The target was peptidoglycan-recognition protein from Rotaria.

Target sequence: MLRKGPENVQEKPAKASCPTIINRSVWNAREPRDYSILSTPVPNVGIHHTTGPQCTTLDSCISITQYWQRFHIDTRNWSDIGYNFLVGGDGYVFEGRGWNYTGAHCDGYNPQSIGIGVIGDYTSIQPSKSLVNAVVSLITCGISFRFIQANYTLLGHWGYGITEYYMLYLNTSQSIQYCLPKSTTFSPK

Starting minibinder sequence: MKEYTEEELKEMMEEMNKEVEEAVKEAVKEAGDDPNKLFASLSKISKEVMEDLMEAGLSEEELSVHFQQAMKVIQEVAKPLLEKFAEEFKQ

Predicted starting complex, target first:
């Protein structure tokens, strides 16, 4: 049998800050209608806010995550929740489409990016440091496991400052590009 | 009414980018040492740019090109303060 250490056998040595990820079964995700395999490591990371209310407890964050999945599937006719991961509350990290499947969060970039949806509307309300730290920890973990390229480009969302705020945690040497809304769509996939 | 010549569009975008540059310079001064204030101001500026571009009736390609250019102006003007805030985060 395998003789690797007592830790998760797929972990790299010296992983600094992989967050606990609340998987789909824990938040009772619906099955995706379809999927496409994401070719990793991706060169881009998209950081978006979901809009709508923030959440403060695990249960409220689960409810909101379930709402966004229903909205994306039933109202937008997407295959699944659009984000690869969501982050809410004091830094709860939820598995959306995960590391291995193409998201629907940034037209033109979906097949080459991981999309992170920060739960809430941060146009004029600053996210907490715990929330920001959870996003940074998730990205760092993705780099450590080779889901994300170390020199990734940060994809911002127009009209919202959340991407610029995260530059404080990621060193300003990262390249930045911006997603655009496709006319009226949050692009189905 | 999408009736701009390429020259007219270029002049409009140059004027918009000058306005963006001025707005970001003011936002940087007003933010002082407050990263939240800077980010709120930059978010407002980028939103106004997108709204103006969408009202101009541009094609998706034109909108993409010009929005990315405006975001480069924002980034370059704010860069020294963004770098300062990035260094301070380690505390």
């Amino acid at each position: 049998m395998l003789r690797k250490g007592p830790e998760n056998v797929q972990e790299k040595p010296a992983k600094a800050s992989c967050p606990t990820i609340i998987n789909r079964s824990v938040w009772n995700a619906r099955e995706p209608r379809d999927y496409s395999i994401l070719s990793t490591p991706v060169p881009n990371v998209g950081i978006h806010h979901t809009t709508g209310p923030q959440c403060t407890t695990l249960d409220s964050c689960i409810s909101i995550t379930q709402y966004w999945q229903r909205f994306h599937i039933d109202t937008r006719n997407w295959s699944d929740i659009g984000y690869n991961f969501l982050v809410g509350g004091d830094g709860y990290v939820f598995e959306g489409r995960g590391w291995n499947y193409t998201g629907a969060h940034c037209d033109g970039y979906n097949p080459q990016s991981i999309g992170i949806g920060v739960i809430g509307d941060y146009t004029s309300i600053q996210p907490s440091k715990s929330l920001v730290n959870a996003v940074v920890s998730l990205i760092t973990c993705g780099i450590s496991f080779r889901f994300i390229q170390a020199n990734y480009t940060l994809l911002g969302h127009w009209g919202y400052g959340i991407t610029e705020y995260y530059m404080l945690y990621l060193n300003t040497s990262q390249s930045i590009q911006y997603c655009l809304p496709k006319s009226t769509t949050f692009s189905p996939k | 009414m999408k009736e701009y010549t390429e020259e007219e569009l270029k002049e409009m975008m140059e004027e918009m980018n000058k306005e963006v540059e001025e707005a970001v310079k003011e936002a940087v001064k007003e933010a002082g040492d407050d990263p939240n204030k800077l980010f709120a101001s930059l978010s407002k500026i980028s939103k106004e740019v997108m709204e103006d571009l969408m009202e101009a009736g541009l094609s998706e390609e034109e909108l993409s090109v010009h929005f990315q250019q405006a975001m480069k102006v924002i980034q370059e003007v704010a860069k020294p303060l963004l770098e300062k805030f990035a260094e301070e985060f380690k505390q």

All structures and binding effects described here were predicted by computation, not measured in a laboratory.

## Trial 1: N36->E

The edit N36->E, in binder helix 2, moved predicted binding in neither direction from the template, the best design so far and here the starting sequence. Asparagine had hydrogen-bonded to and rested against target loop residue Q126. Glutamate bonded to that residue's backbone and lay against both I125 and Q126, apparently an even exchange.

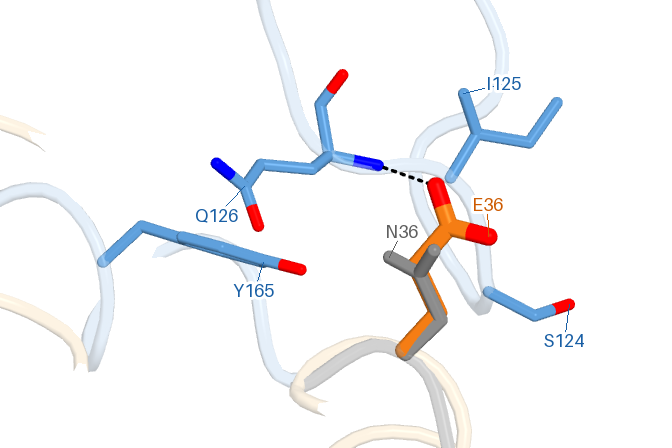
N36->E, with the old side chain in gray, the new in orange, and target S124, I125, Q126 and Y165 in blue. Only one of the repeated predictions is pictured each time, with dashes for its possible hydrogen bonds; the text goes by what most predictions agree on, which may be fewer bonds.

## Trial 2: S43->Y

Placed in helix 2 of the template, S43->Y left computed binding about where it was. Serine's hydrogen bond to the target's G161 backbone gave way to packing against T123 and G159, while binder E60 lost touch with target K182. The added packing may have just offset these losses.

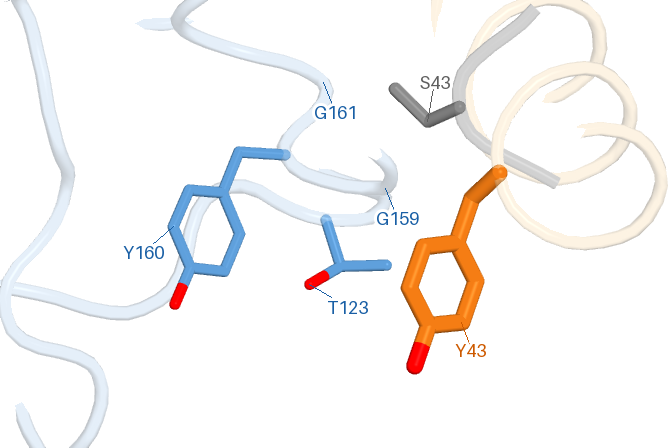
S43->Y beside target T123, G159, Y160 and G161.

## Trial 3: F89->L

Put simply, F89->L was predicted to make the binder stick more tightly. Near the end of helix 3, phenylalanine had touched the target's helical residues K129 and Y169; leucine kept K129 and exchanged Y169 for Y165. Binder P35, N36 and F39 also gained contacts with target Q126, S124 and P127, respectively, suggesting that the smaller side chain let helix 2 settle against that loop. This variant became the template.

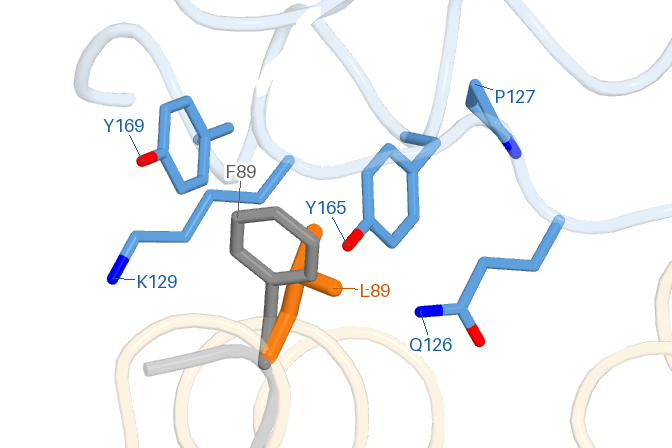
F89->L with target Q126, P127, K129, Y165 and Y169.

## Trial 4: Q75->H

Versus the template, the Q75->H variant was modelled as an about equally good binder. In helix 3, glutamine had leaned on target E164 and hydrogen-bonded to Y178. Histidine preserved the bond, which perhaps mattered more than losing the E164 contact or the one between binder F39 and target P127. The edit was not retained.

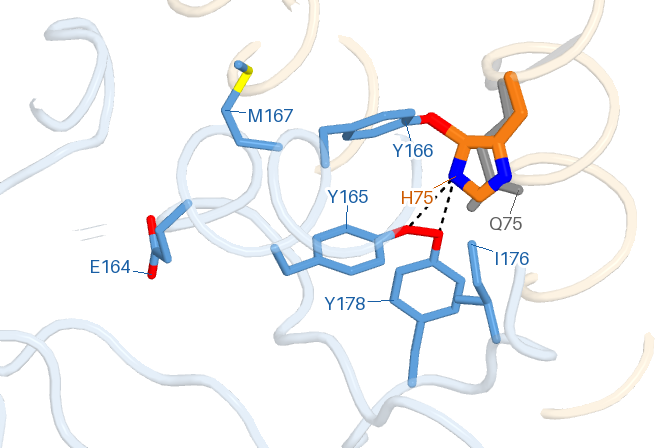
Q75->H near target E164, Y165, I176 and Y178.

## Trial 5: S43->E

Judged against the template, the S43->E variant's predicted hold was far looser. Serine had by now been hydrogen-bonding to the target backbone at T123, G159 and G161, whereas glutamate yielded no reliable bound arrangement. Since the earlier template had tolerated tyrosine, size alone seemed a poor explanation; a negative charge near backbone carbonyls was a likelier cause.

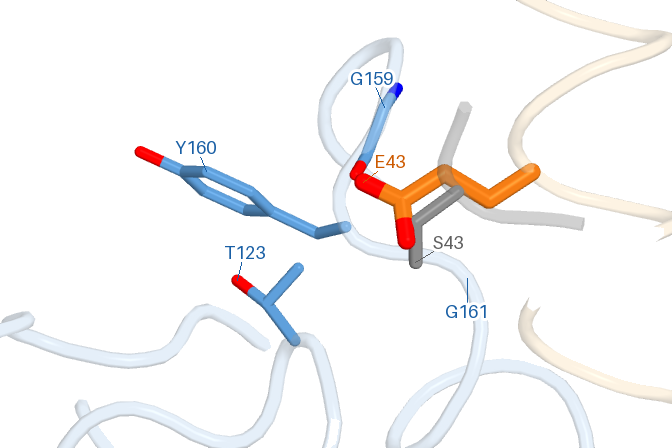
S43->E with target T123, G159, Y160 and G161.

## Trial 6: N36->Y

For N36->Y, the direction of predicted binding was steeply downward. Asparagine had nestled against target S124 and I125 and bonded to the Q126 backbone. The variant could not be placed with confidence, so its contacts were unknown, but a rigid ring may have fitted this loop less readily than asparagine or glutamate.

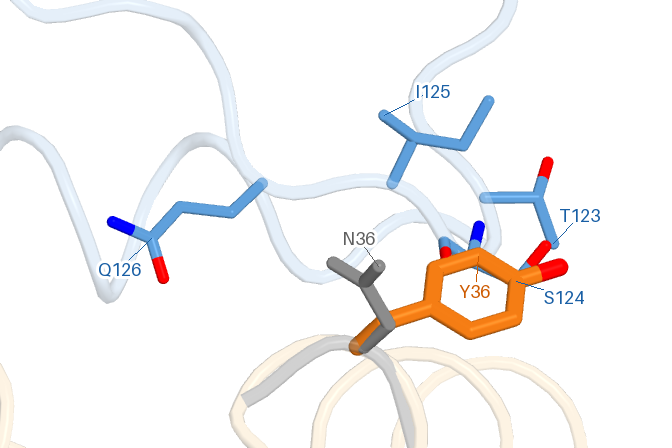
N36->Y overlaid on the template's pose, with target T123, S124, I125 and Q126.

## Trial 7: F39->A

Introduced into helix 2 of the template, F39->A shifted modelled binding unfavorably. Phenylalanine had spanned the target loop from S124 to P127 as well as Y165, and alanine reached only Y165. Binder N36 also parted from target S124, and binder K90 lost its backbone hydrogen bond to target K129. A new contact between binder Q75 and target I176 apparently could not replace the ring's broad coverage.

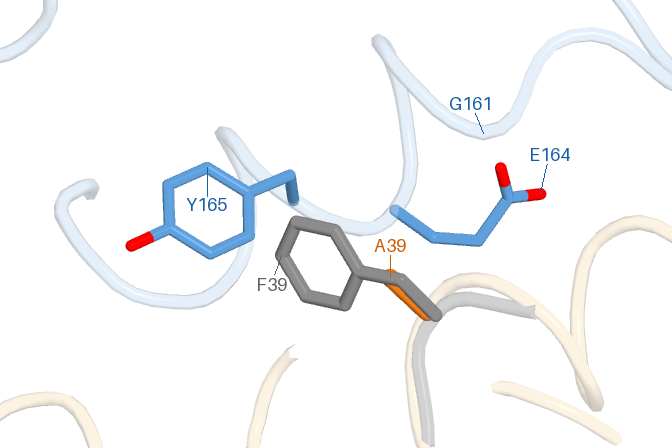
F39->A beside target G161, E164 and Y165.

## Trial 8: L63->Y

In plain terms, L63->Y was expected to make the binder stick far less tightly. Leucine, in helix 3, had made a nonpolar contact with target loop residue L180. Tyrosine gave no trustworthy model of the complex, so crowding by its ring remained only a possibility.

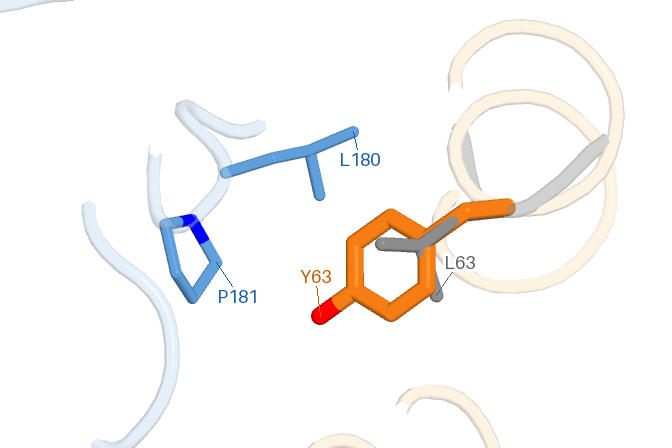
L63->Y overlaid on the template's pose, with target L180 and P181.

## Trial 9: L63->R

Compared with the template, the L63->R variant was predicted to bind about as well. Arginine only grazed target L180 and P181, implying that leucine's close contact with L180 was dispensable. Its flexible chain could perhaps turn toward solvent in a way that tyrosine could not. The template kept leucine.

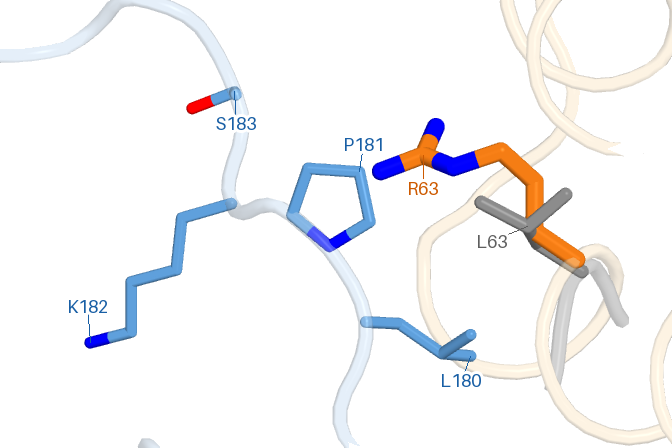
L63->R near target L180, P181, K182 and S183.

## Trial 10: L82->G

Set against the template, the L82->G variant had a looser computed grip. Leucine had rested on the target's helical L168, while glycine scarcely reached Y166, and binder K90 lost its contact with target Y169. Removing the side chain probably sacrificed hydrophobic burial, and glycine's flexibility may also have destabilized binder helix 3.

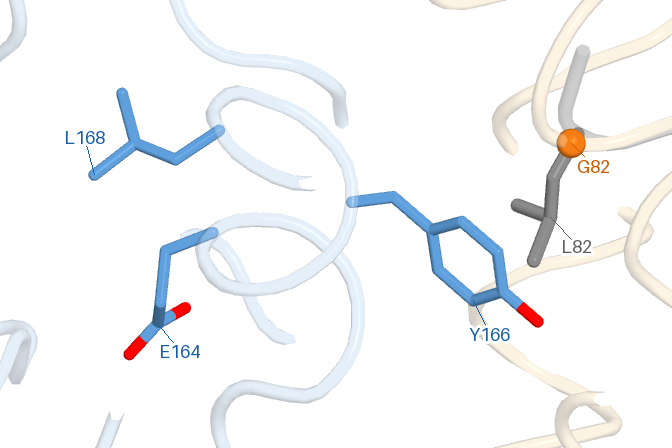
L82->G with target E164, Y166 and L168.

## Trial 11: N36->H

With N36->H, predicted binding fell sharply. Asparagine's fit along target S124 to Q126 gave way to a complex too uncertain to interpret. Both ring-bearing replacements had now fared badly, whereas glutamate had been tolerated in the starting design, suggesting a preference for a slim polar side chain able to reach the loop's backbone.

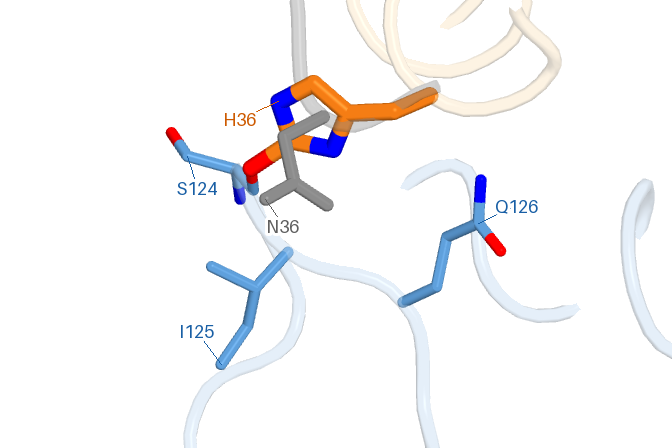
N36->H beside target S124, I125 and Q126.

## Trial 12: L63->H

Placed in the template, L63->H caused a large unfavorable shift in computed binding. No dependable structure emerged to show what replaced leucine's contact with target L180. Taken with tyrosine and arginine, the result pointed to shape: a long, flexible chain seemed acceptable here, but a flat ring close to the backbone did not.

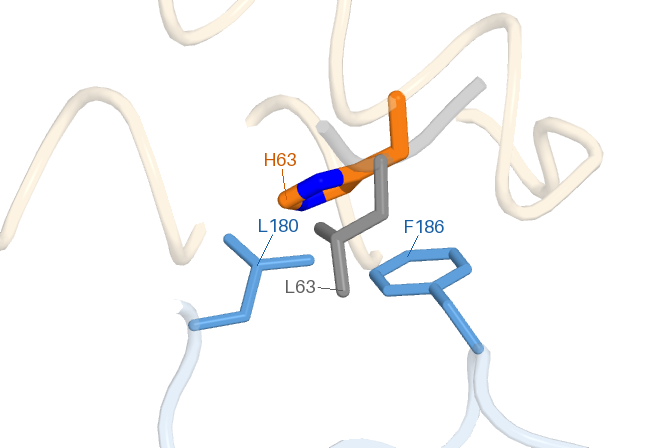
L63->H with target L180 and F186.

## Trial 13: S46->K

Simply stated, S46->K made the binder cling more tightly in the prediction. Serine, in helix 2, had hydrogen-bonded to the target's G159 backbone. Lysine instead bonded to the backbone at H157 and G161, lay against W158 and formed a salt bridge with E164. Its hydrocarbon stem and charged tip seemed to suit this aromatic and acidic patch.

Binder S43 also gained packing against target T123, although binder N36 drew away from target S124 and I125, and binder K90 from target Y169. The edit joined F89->L in the template.

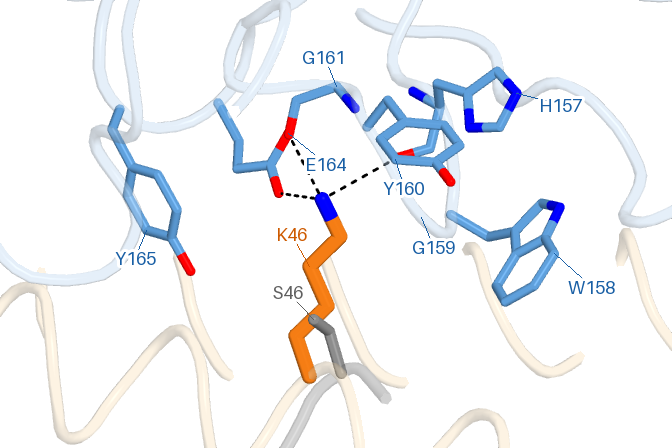
S46->K among target H157, W158, G159, G161 and E164.

## Trial 14: Q68->N

Versus the template, the Q68->N variant was predicted to be the weaker binder. Glutamine, in helix 3, had lain against target Y178, but asparagine merely brushed the strand from I176 to Y178. Binder K46 also lost its bond to target G161, and binder E60 its contact with target K182. With the amide unchanged and the chain one methylene shorter, lost reach was the likely cause.

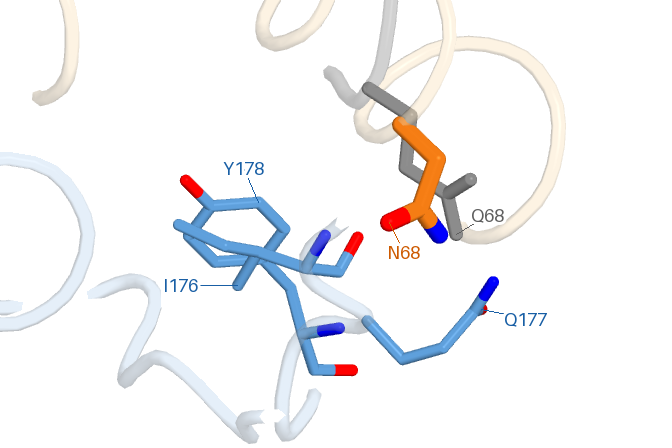
Q68->N alongside target I176, Q177 and Y178.

## Trial 15: K90->M

Judged against the template, the K90->M variant's modelled hold was firmer. At the end of binder helix 3, the backbone kept its hydrogen bond to target K129, and methionine added packing against the same residue. Binder L89 also gained a contact with target S128. Replacing a positive charge beside the target's lysine with a nonpolar chain plausibly eased the approach. The edit was carried forward.

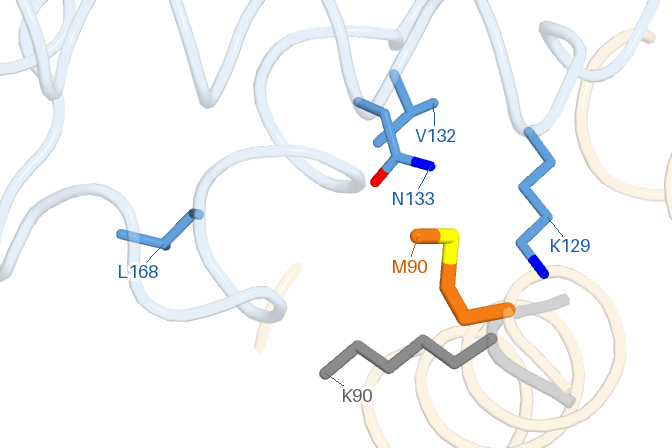
K90->M with target K129, V132, N133 and L168.

## Trial 16: M54->E

For M54->E, in binder helix 2, computed binding moved downward. Methionine had sat against target loop residue P181, which glutamate hardly touched. Binder F67 lost its contact with target L180, although binder K46 gained one with target Y160. A carboxylate was presumably a poor partner for the nonpolar proline ring.

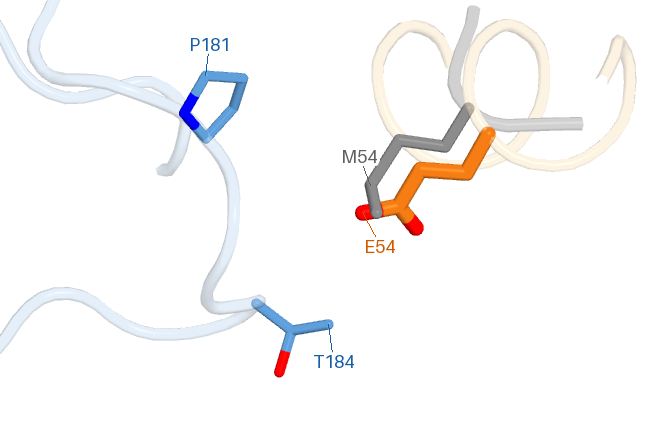
M54->E near target P181 and T184.

## Trial 17: F85->W

Built into helix 3 of the template, F85->W greatly weakened predicted binding. Phenylalanine had only skimmed target Q126 and Y166; tryptophan pressed against L168, and the binder shifted. Binder F39 gained target E164 and L168 but lost S124 and I125, binder S43 bonded to the target's G161 backbone, and binder P35 left target Q126. The larger ring seemed to win its contact at the expense of helix 2's seat on the loop.

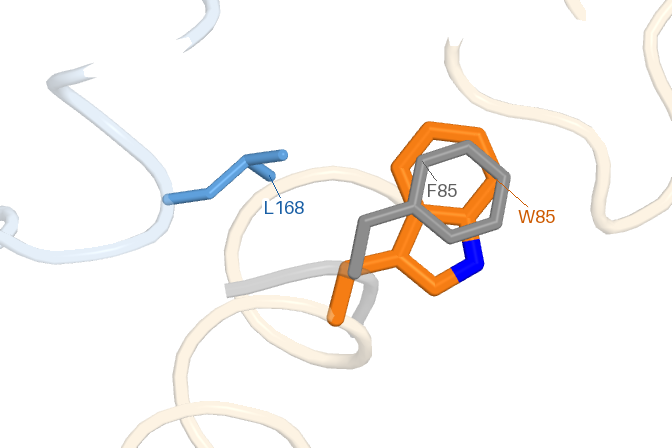
F85->W beside target L168, with the template overlaid on the new pose.

## The final design and the target's preferences

The best design combined F89->L, S46->K and K90->M. It was predicted to bind far better than the starting design, and its interface was modelled with confidence.

Final sequence: MKEYTEEELKEMMEEMNKEVEEAVKEAVKEAGDDPNKLFASLSKIKKEVMEDLMEAGLSEEELSVHFQQAMKVIQEVAKPLLEKFAEELMQ

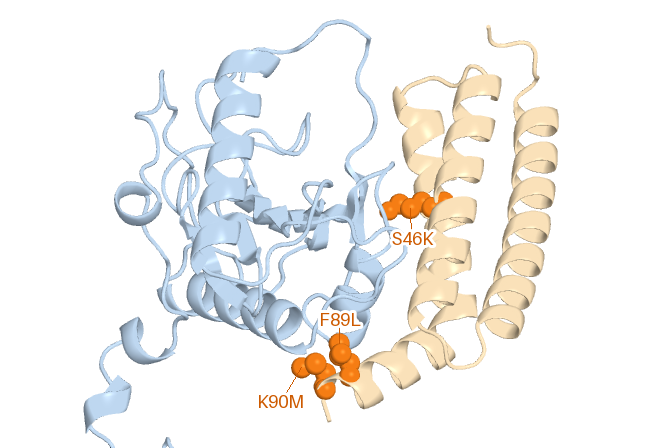
The final complex, with the target in pale blue, the binder in pale orange and the changed side chains as orange spheres.

On binder helix 2, the predictions favored a broad hydrophobic side chain, F39, across the target's S124 to P127 loop, flanked by the compact polar N36 and S43 bonding to the target backbone. They favored a long, positively charged K46 to meet target W158 and E164, and a nonpolar M54 against target P181. Binder M50, F67 and M71 covered the target's W158, Y178, L180 and P181 patch, though none was tested by an edit.

On helix 3, the predictions favored glutamine's reach at position 68, hydrophobic bulk at 82, and nonaromatic, nonpolar side chains at 89 and 90 beside target K129. They argued against rings at binder positions 36 and 63, negative charge at 43 and 54, shortened side chains at 39, 68 and 82, and the extra bulk of tryptophan at 85.